# Side-chain swaps in a minibinder against a ribonuclease P protein

The target was the protein component of ribonuclease P, the enzyme that trims precursor tRNAs, from a Hydrogenedentes bacterium. The site comprised a helix, the neighboring strands and nearby loops, mixing hydrophobic and positively charged side chains.

Target sequence, possibly one domain of the protein: MSLLMAGQNAFPPCEHLTKRAEYLHVYEHGRKWVGRQFIFYLVRDEGVDRRFGVAVTRKVGNAVVRNRVKRYIREAYRHHRHRLDTGIVMVIVARPYAAQLTCAESHDAIGGLFESGGVLSE

Starting binder, 65 residues: QDEPWNEQVFYDFGDEVLMLFISKDGDEIKAKVFSDPPLSEERVKEIEAILRAEGYTSIEFKFNQ

The two are predicted to dock like this:
Amino acid sequence: MSLLMAGQNAFPPCEHLTKRAEYLHVYEHGRKWVGRQFIFYLVRDEGVDRRFGVAVTRKVGNAVVRNRVKRYIREAYRHHRHRLDTGIVMVIVARPYAAQLTCAESHDAIGGLFESGGVLSE
Amino acid sequence: QDEPWNEQVFYDFGDEVLMLFISKDGDEIKAKVFSDPPLSEERVKEIEAILRAEGYTSIEFKFNQ
């Protein structure tokens, strides 16, 4: 089934940032790359494989819009995951302009941030 | 919203996005603003004014060294 192929394990729960302190740590200690629609925060930590958190800024939109934007970010992570380095903790934060993007545009923007952060292999 | 609550949010001020810890208890709505590097005194005043205009009653800044 395509869902199994597309991602049951592409963003496994062990990779999710879930705690407030984890987000704060990456925000305070990470390097960041600022785009018009997203911000990418990165900490390198040899003690982990990959950790990924998603956030949407307060004024992005209503619950439907916010959930759609979060879905696009997670899909972008799944799309690139096979090329991502290990030893990384990342957060993608959606800015209000992210609500105007299609799924494909969101993938491209996030992929560009991953490239700028040097976390993708060939 | 009579019940106390708190949450962590990223807040887009236009020229930058900052993390806030927001809490509400009764009529008091607190924001703790995190920034690294520290914000200038001028920028602190600007952000405080923006948040007060949105109804925050107590604004605190936390800078990591």

All structures and outcomes below were predicted computationally, and none was tested by experiment. Each mutant was built from the best design up to that point, called the reference, and compared with it.

## The first strand and its surroundings

The first mutant combined N6E, F10H, M19I and Y56W. Binder Asn6 had hydrogen-bonded to target Arg20, and binder Tyr56 had grazed target Arg58. Binder Phe10 had packed against target Tyr27, Tyr41, Ala55, Thr57 and Val93, with a backbone hydrogen bond to Arg58. Binder Met19 had lain against target Tyr23, Leu24 and Tyr27, its backbone bonding to Tyr27.

Predicted affinity fell sharply, and no reliable binding arrangement emerged. A polar histidine may have suited the largely hydrophobic patch under Phe10 poorly, but any of the four swaps could have been responsible. The starting design remained the reference.

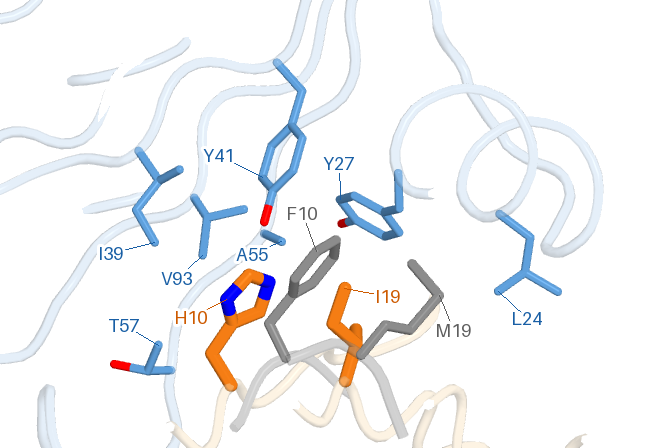
F10H and M19I near target Leu24, Tyr27, Tyr41, Ala55 and Val93, with old side chains in gray, new ones in orange and target residues in blue. These views use one predicted model apiece and draw its polar contacts as dashes; the description keeps to bonds found in a majority of the models.

Q8M replaced a first-strand glutamine that had packed against target Arg20 and Tyr23. Computed binding went up, and this mutant became the reference. Met8 kept the same partners, and its nonpolar chain probably suited the tyrosine ring and the arginine's hydrocarbon stem better than an amide had. The gain came even though binder Asn6 lost its bond to target Arg20, binder Phe10 its contact with target Tyr41, and binder Tyr11 its contact with target Lys59.

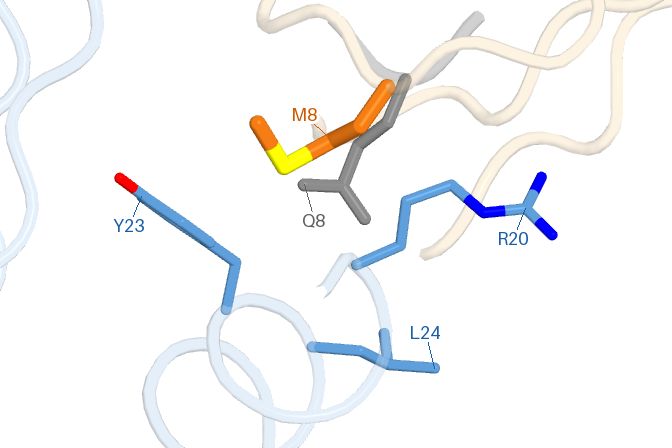
Q8M beside target Arg20, Tyr23 and Leu24.

N64S shortened a fourth-strand residue that only brushed target Glu28 and His29 in the reference. Predicted affinity held steady, and the swap was not kept. Ser64 made no lasting contact with the target, which suggested that this edge of the interface contributed little.

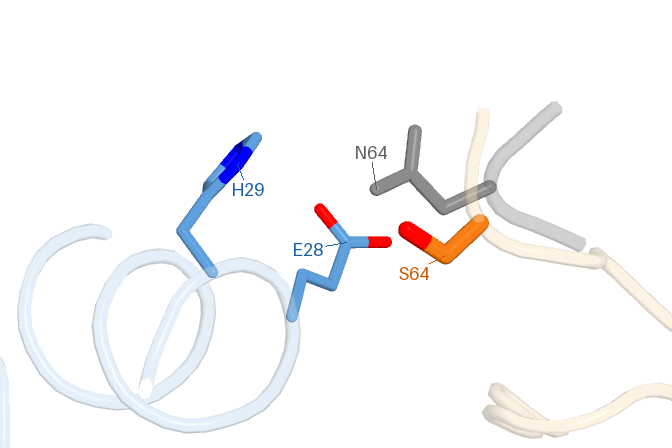
N64S near target Glu28 and His29.

Y11I removed a first-strand aromatic ring that had rested on target Arg58. Computed binding was essentially unchanged, so Tyr11 stayed. The isoleucine made only glancing contact with Arg58, implying that close packing there was dispensable.

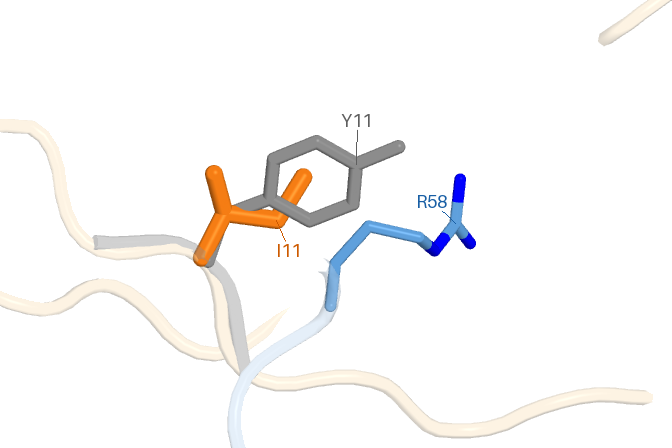
Y11I beside target Arg58.

## The face against the target helix

F10Y, Y11M, D12N and M19W were made together. Binder Phe10 had packed on target Tyr27, Ala55, Thr57 and Val93, and both its backbone and the Tyr11 side chain had engaged target Arg58. Binder Asp12 had formed a salt bridge with target Arg95 while touching Thr57 and Pro96, and binder Met19 had covered target Tyr23, Leu24 and Tyr27.

Computed binding dropped steeply, leaving no credible complex, and the mutant was set aside. It had added a hydroxyl at a hydrophobic patch, removed a paired charge and put a large ring against the helix. These effects could not be separated in this mutant.

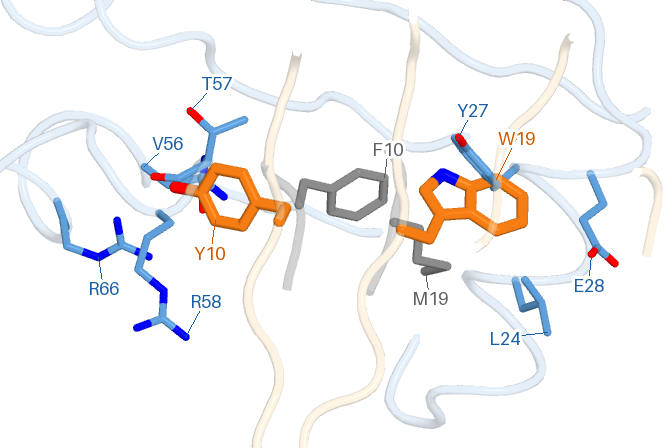
F10Y and M19W laid onto the reference pose, near target Leu24, Tyr27, Glu28, Thr57 and Arg58.

The next mutant paired F34V with E54D. Binder Phe34, on the third strand, had packed on target Leu24 and Tyr27, with a backbone hydrogen bond to Tyr27. Glu54, on the binder's helix, had formed a salt bridge with target Lys59.

Predicted affinity barely moved, and the reference was retained. Val34 kept the backbone bond and packed on target Tyr27 and Glu28, while Asp54 preserved the salt bridge. Binder Phe10 regained target Tyr41, and binder Phe21 lost target Arg20. A smaller hydrophobic residue appeared adequate at position 34, at least in this pairing.

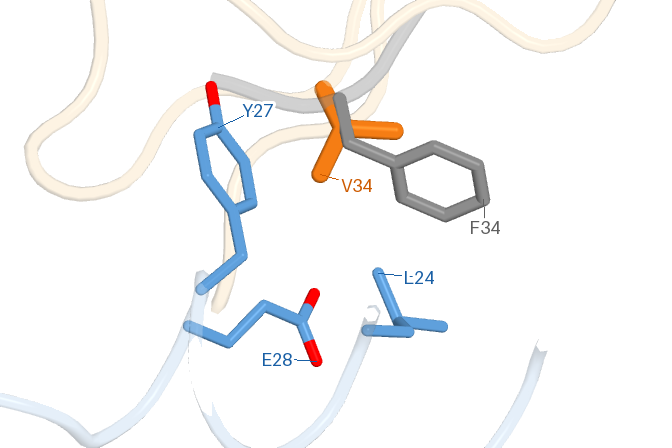
F34V beside target Leu24, Tyr27 and Glu28.

M19W was then made alone, replacing the second-strand methionine that lay against target Tyr23, Leu24 and Tyr27. Predicted affinity fell a long way, and the swap was discarded. The binder had no dependable placement on the target, probably because the rigid, bulky indole did not fit against the helix. This swap would have been enough to explain the earlier loss with F10Y, Y11M and D12N, leaving their own effects unknown.

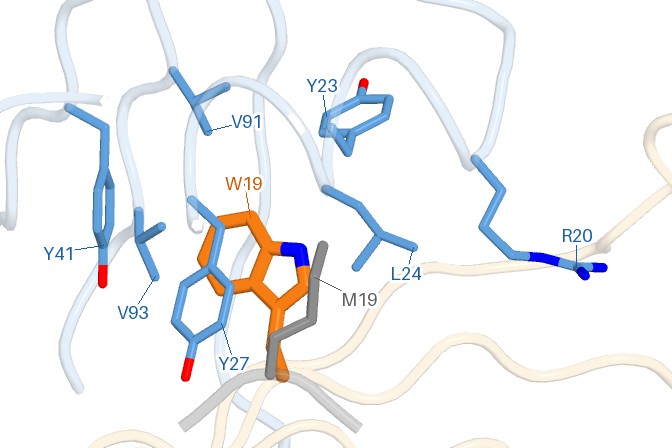
M19W among target Arg20, Tyr23, Leu24, Tyr27, Tyr41 and Val93.

M19P changed the same helix-facing methionine and came with D36T, at a loop aspartate that had lightly touched target Tyr27, Glu28 and Lys32. Predicted affinity rose, and both swaps entered the reference.

Pro19 packed on target Leu24 and Tyr27, while Thr36 packed on Tyr27 and bonded to it through the backbone. Binder Phe34 lost its contacts with target Tyr27, and binder Phe10 lost target Thr57. Proline often disrupts strands, but here its compact ring may have suited a tight space. Removing a negative charge near target Glu28 could also have helped, and neither swap was tested alone.

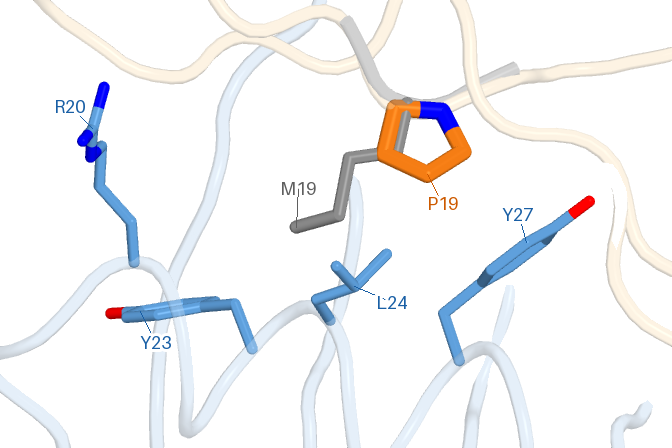
M19P beside target Arg20, Tyr23, Leu24 and Tyr27.

Another mutant carried F21D and T36Y. Binder Phe21, on the second strand, had packed on target Arg20 and Leu24, and binder Thr36 had held target Tyr27 through packing and a backbone bond. Computed binding went down substantially, so neither swap was kept.

Asp21 formed a salt bridge with target Arg20, and Tyr36 kept the Tyr27 contacts while reaching target Glu28. The new charge pair may have been poor compensation for the lost hydrophobic cover over Leu24, although a cost from the larger residue at position 36 could not be excluded.

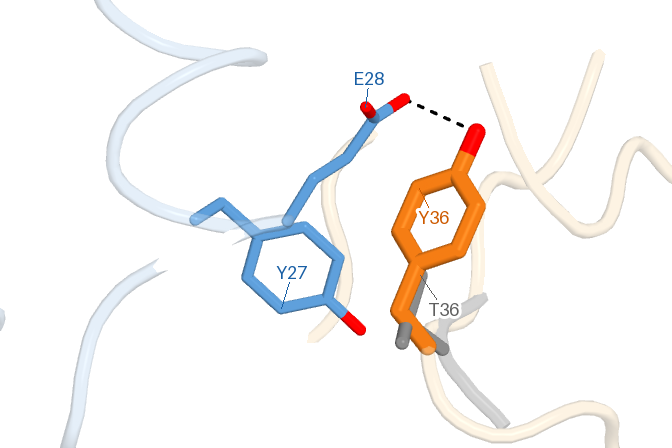
T36Y beside target Tyr27 and Glu28.

## Contacts with the target's basic residues

D12N, F34V, E54Q and Y56D formed one mutant. Binder Asp12 and Glu54 had made salt bridges with target Arg95 and Lys59, respectively, and Asp12 had also touched Thr57 and Pro96. Binder Phe34 had packed on target Leu24, and binder Tyr56 had skimmed target Arg58.

A large fall in predicted affinity followed, with no well-defined complex, and the reference stood. Since Val34 had been tolerated in an earlier background, neutralizing the two acids was a plausible cause. Y56D might also have disturbed the binder's fold.

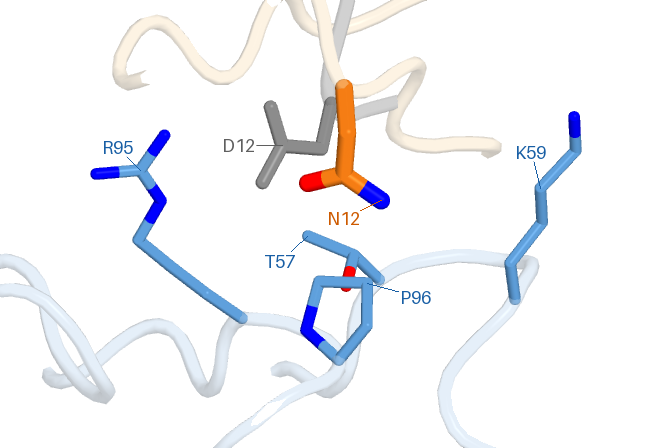
D12N laid onto the reference pose, near target Thr57, Lys59, Arg95 and Pro96.

D2Y, E3D and N6D, near the binder's N-terminus, were combined with S35M on the third strand. Binder Asp2 and Glu3 had made no stable target contact, Asn6 had hydrogen-bonded to target Arg20 in this reference, and Ser35 had grazed target Tyr27. Computed binding went up, and all four swaps were carried forward.

Asp3 formed a salt bridge with target Arg20, which Asp6 now only brushed. Tyr2 still had no steady partner, and Met35 remained marginal at target Tyr27. Binder Phe34 recovered its backbone bond to target Tyr27, and binder Thr36 gained packing on target Glu28. The new charge pair was a likely contributor, though no swap was isolated.

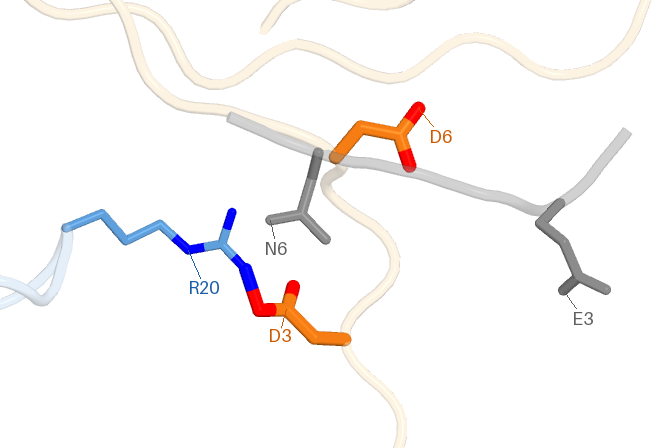
N6D and E3D near target Arg20.

D12S, I22E, F34R and E54Y were introduced together. Binder Asp12 had paired with target Arg95 beside Thr57 and Pro96, and binder Glu54 with target Lys59. Binder Ile22 had scarcely reached target Arg58, while binder Phe34 had packed on target Leu24 and bonded to Tyr27.

Computed binding went down sharply, no trustworthy pose remained, and the mutant was dropped. The same two salt-bridging acids had again been removed. However, the charges replacing hydrophobic residues at positions 22 and 34 offered another explanation.

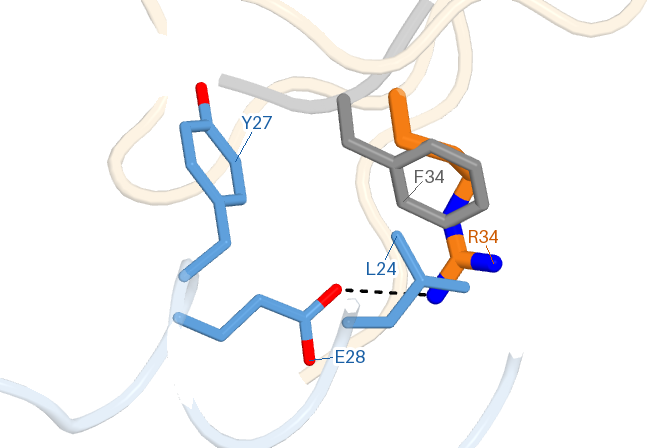
F34R beside target Leu24, Tyr27 and Glu28.

Y11E was paired with K62R. Binder Tyr11 had packed on target Arg58 and Lys59, whereas binder Lys62, on the fourth strand, had no regular partner on the target. Predicted affinity stayed about level, and the reference did not change.

Glu11 formed a salt bridge with target Arg58, and Arg62 remained unengaged. Binder Tyr56 gained a hydrogen bond to target Arg58 and binder Val17 packed on target Arg95, but binder Phe10 lost its backbone bond to Arg58. These gains and losses may have canceled.

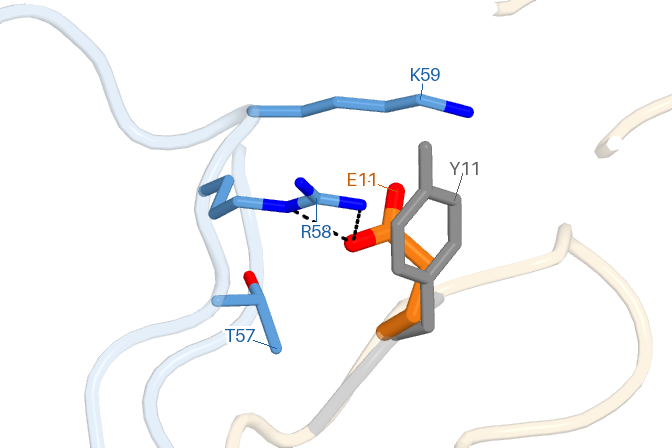
Y11E beside target Thr57, Arg58 and Lys59.

## The binder's sheet and helix at the interface margin

K30R exchanged one basic residue for another at a third-strand position with no persistent target contact. Computed binding was effectively the same, and Lys30 was retained. Arg30 also stayed clear of the target, as expected for a conservative swap outside the interface.

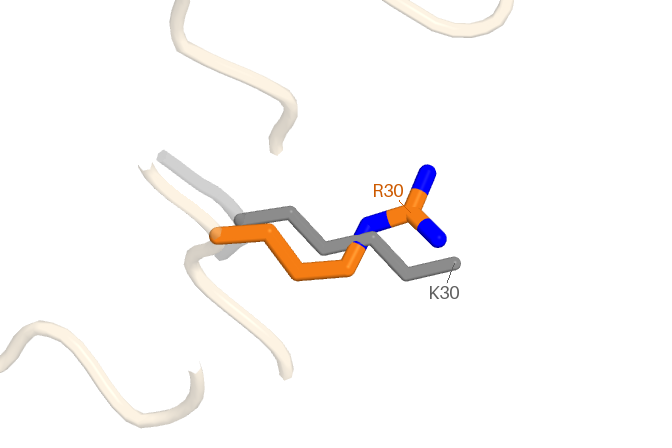
K30R, with no target residue close enough to be drawn.

L18V shortened a second-strand residue that only just touched target Tyr27. Predicted affinity fell markedly, and Leu18 was kept. Val18 made the same faint contact, so direct packing did not explain the result. Binder Thr36 lost its backbone bond to target Tyr27, hinting that the leucine had helped position the binder's interface from within the fold.

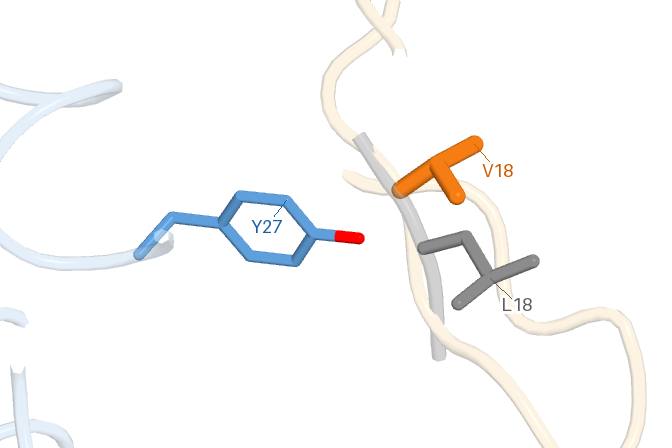
L18V near target Tyr27.

E54D, this time alone, shortened the helix glutamate that paired with target Lys59. There was little change in computed binding, and the swap was not adopted. Asp54 kept the salt bridge, although binder Phe10 lost contact with target Tyr23. Either acid seemed able to reach the flexible lysine.

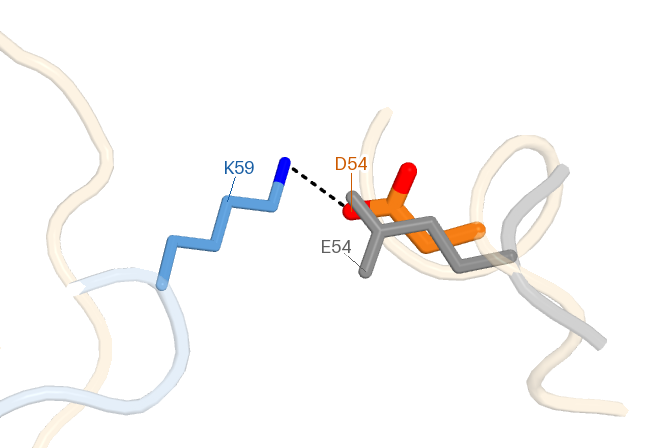
E54D beside target Lys59.

## The resulting interface

The best design carried D2Y, E3D, N6D, Q8M, M19P, S35M and D36T. Its predicted affinity was far above that of the starting binder, and its interface was modeled with confidence.

Final binder: QYDPWDEMVFYDFGDEVLPLFISKDGDEIKAKVFMTPPLSEERVKEIEAILRAEGYTSIEFKFNQ

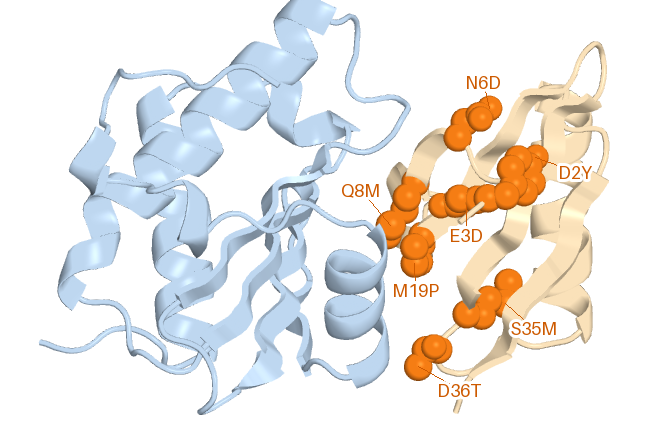
The whole final complex, with the target in pale blue, the binder in pale orange and side chains that differ from the start as orange spheres.

The predictions favored a hydrophobic center edged with acids. Binder Phe10 packed on target Tyr23, Tyr41, Ala55 and Val93 and bonded to the backbone of Arg58, while binder Val17 covered target Ile39. Against the target helix, the favored residues were methionine at binder position 8, compact proline at 19 together with threonine at 36, and phenylalanine at 21. Position 34 accepted phenylalanine or, in one background, valine. Leucine was preferred to valine at 18 despite its slight direct contact.

At the edges, binder Asp3, Glu7, Asp12 and Glu54 paired with target Arg20, Arg58, Arg95 and Lys59, respectively. Position 54 accepted either acid, and positions 11, 30, 62 and 64 tolerated the swaps tried in otherwise stable mutants.

The clearest swaps to avoid were M19W and L18V. Evidence from combined swaps also argued, less firmly, against replacing Phe10, placing a charge at 21 or 34, or removing the acids at 12 and 54.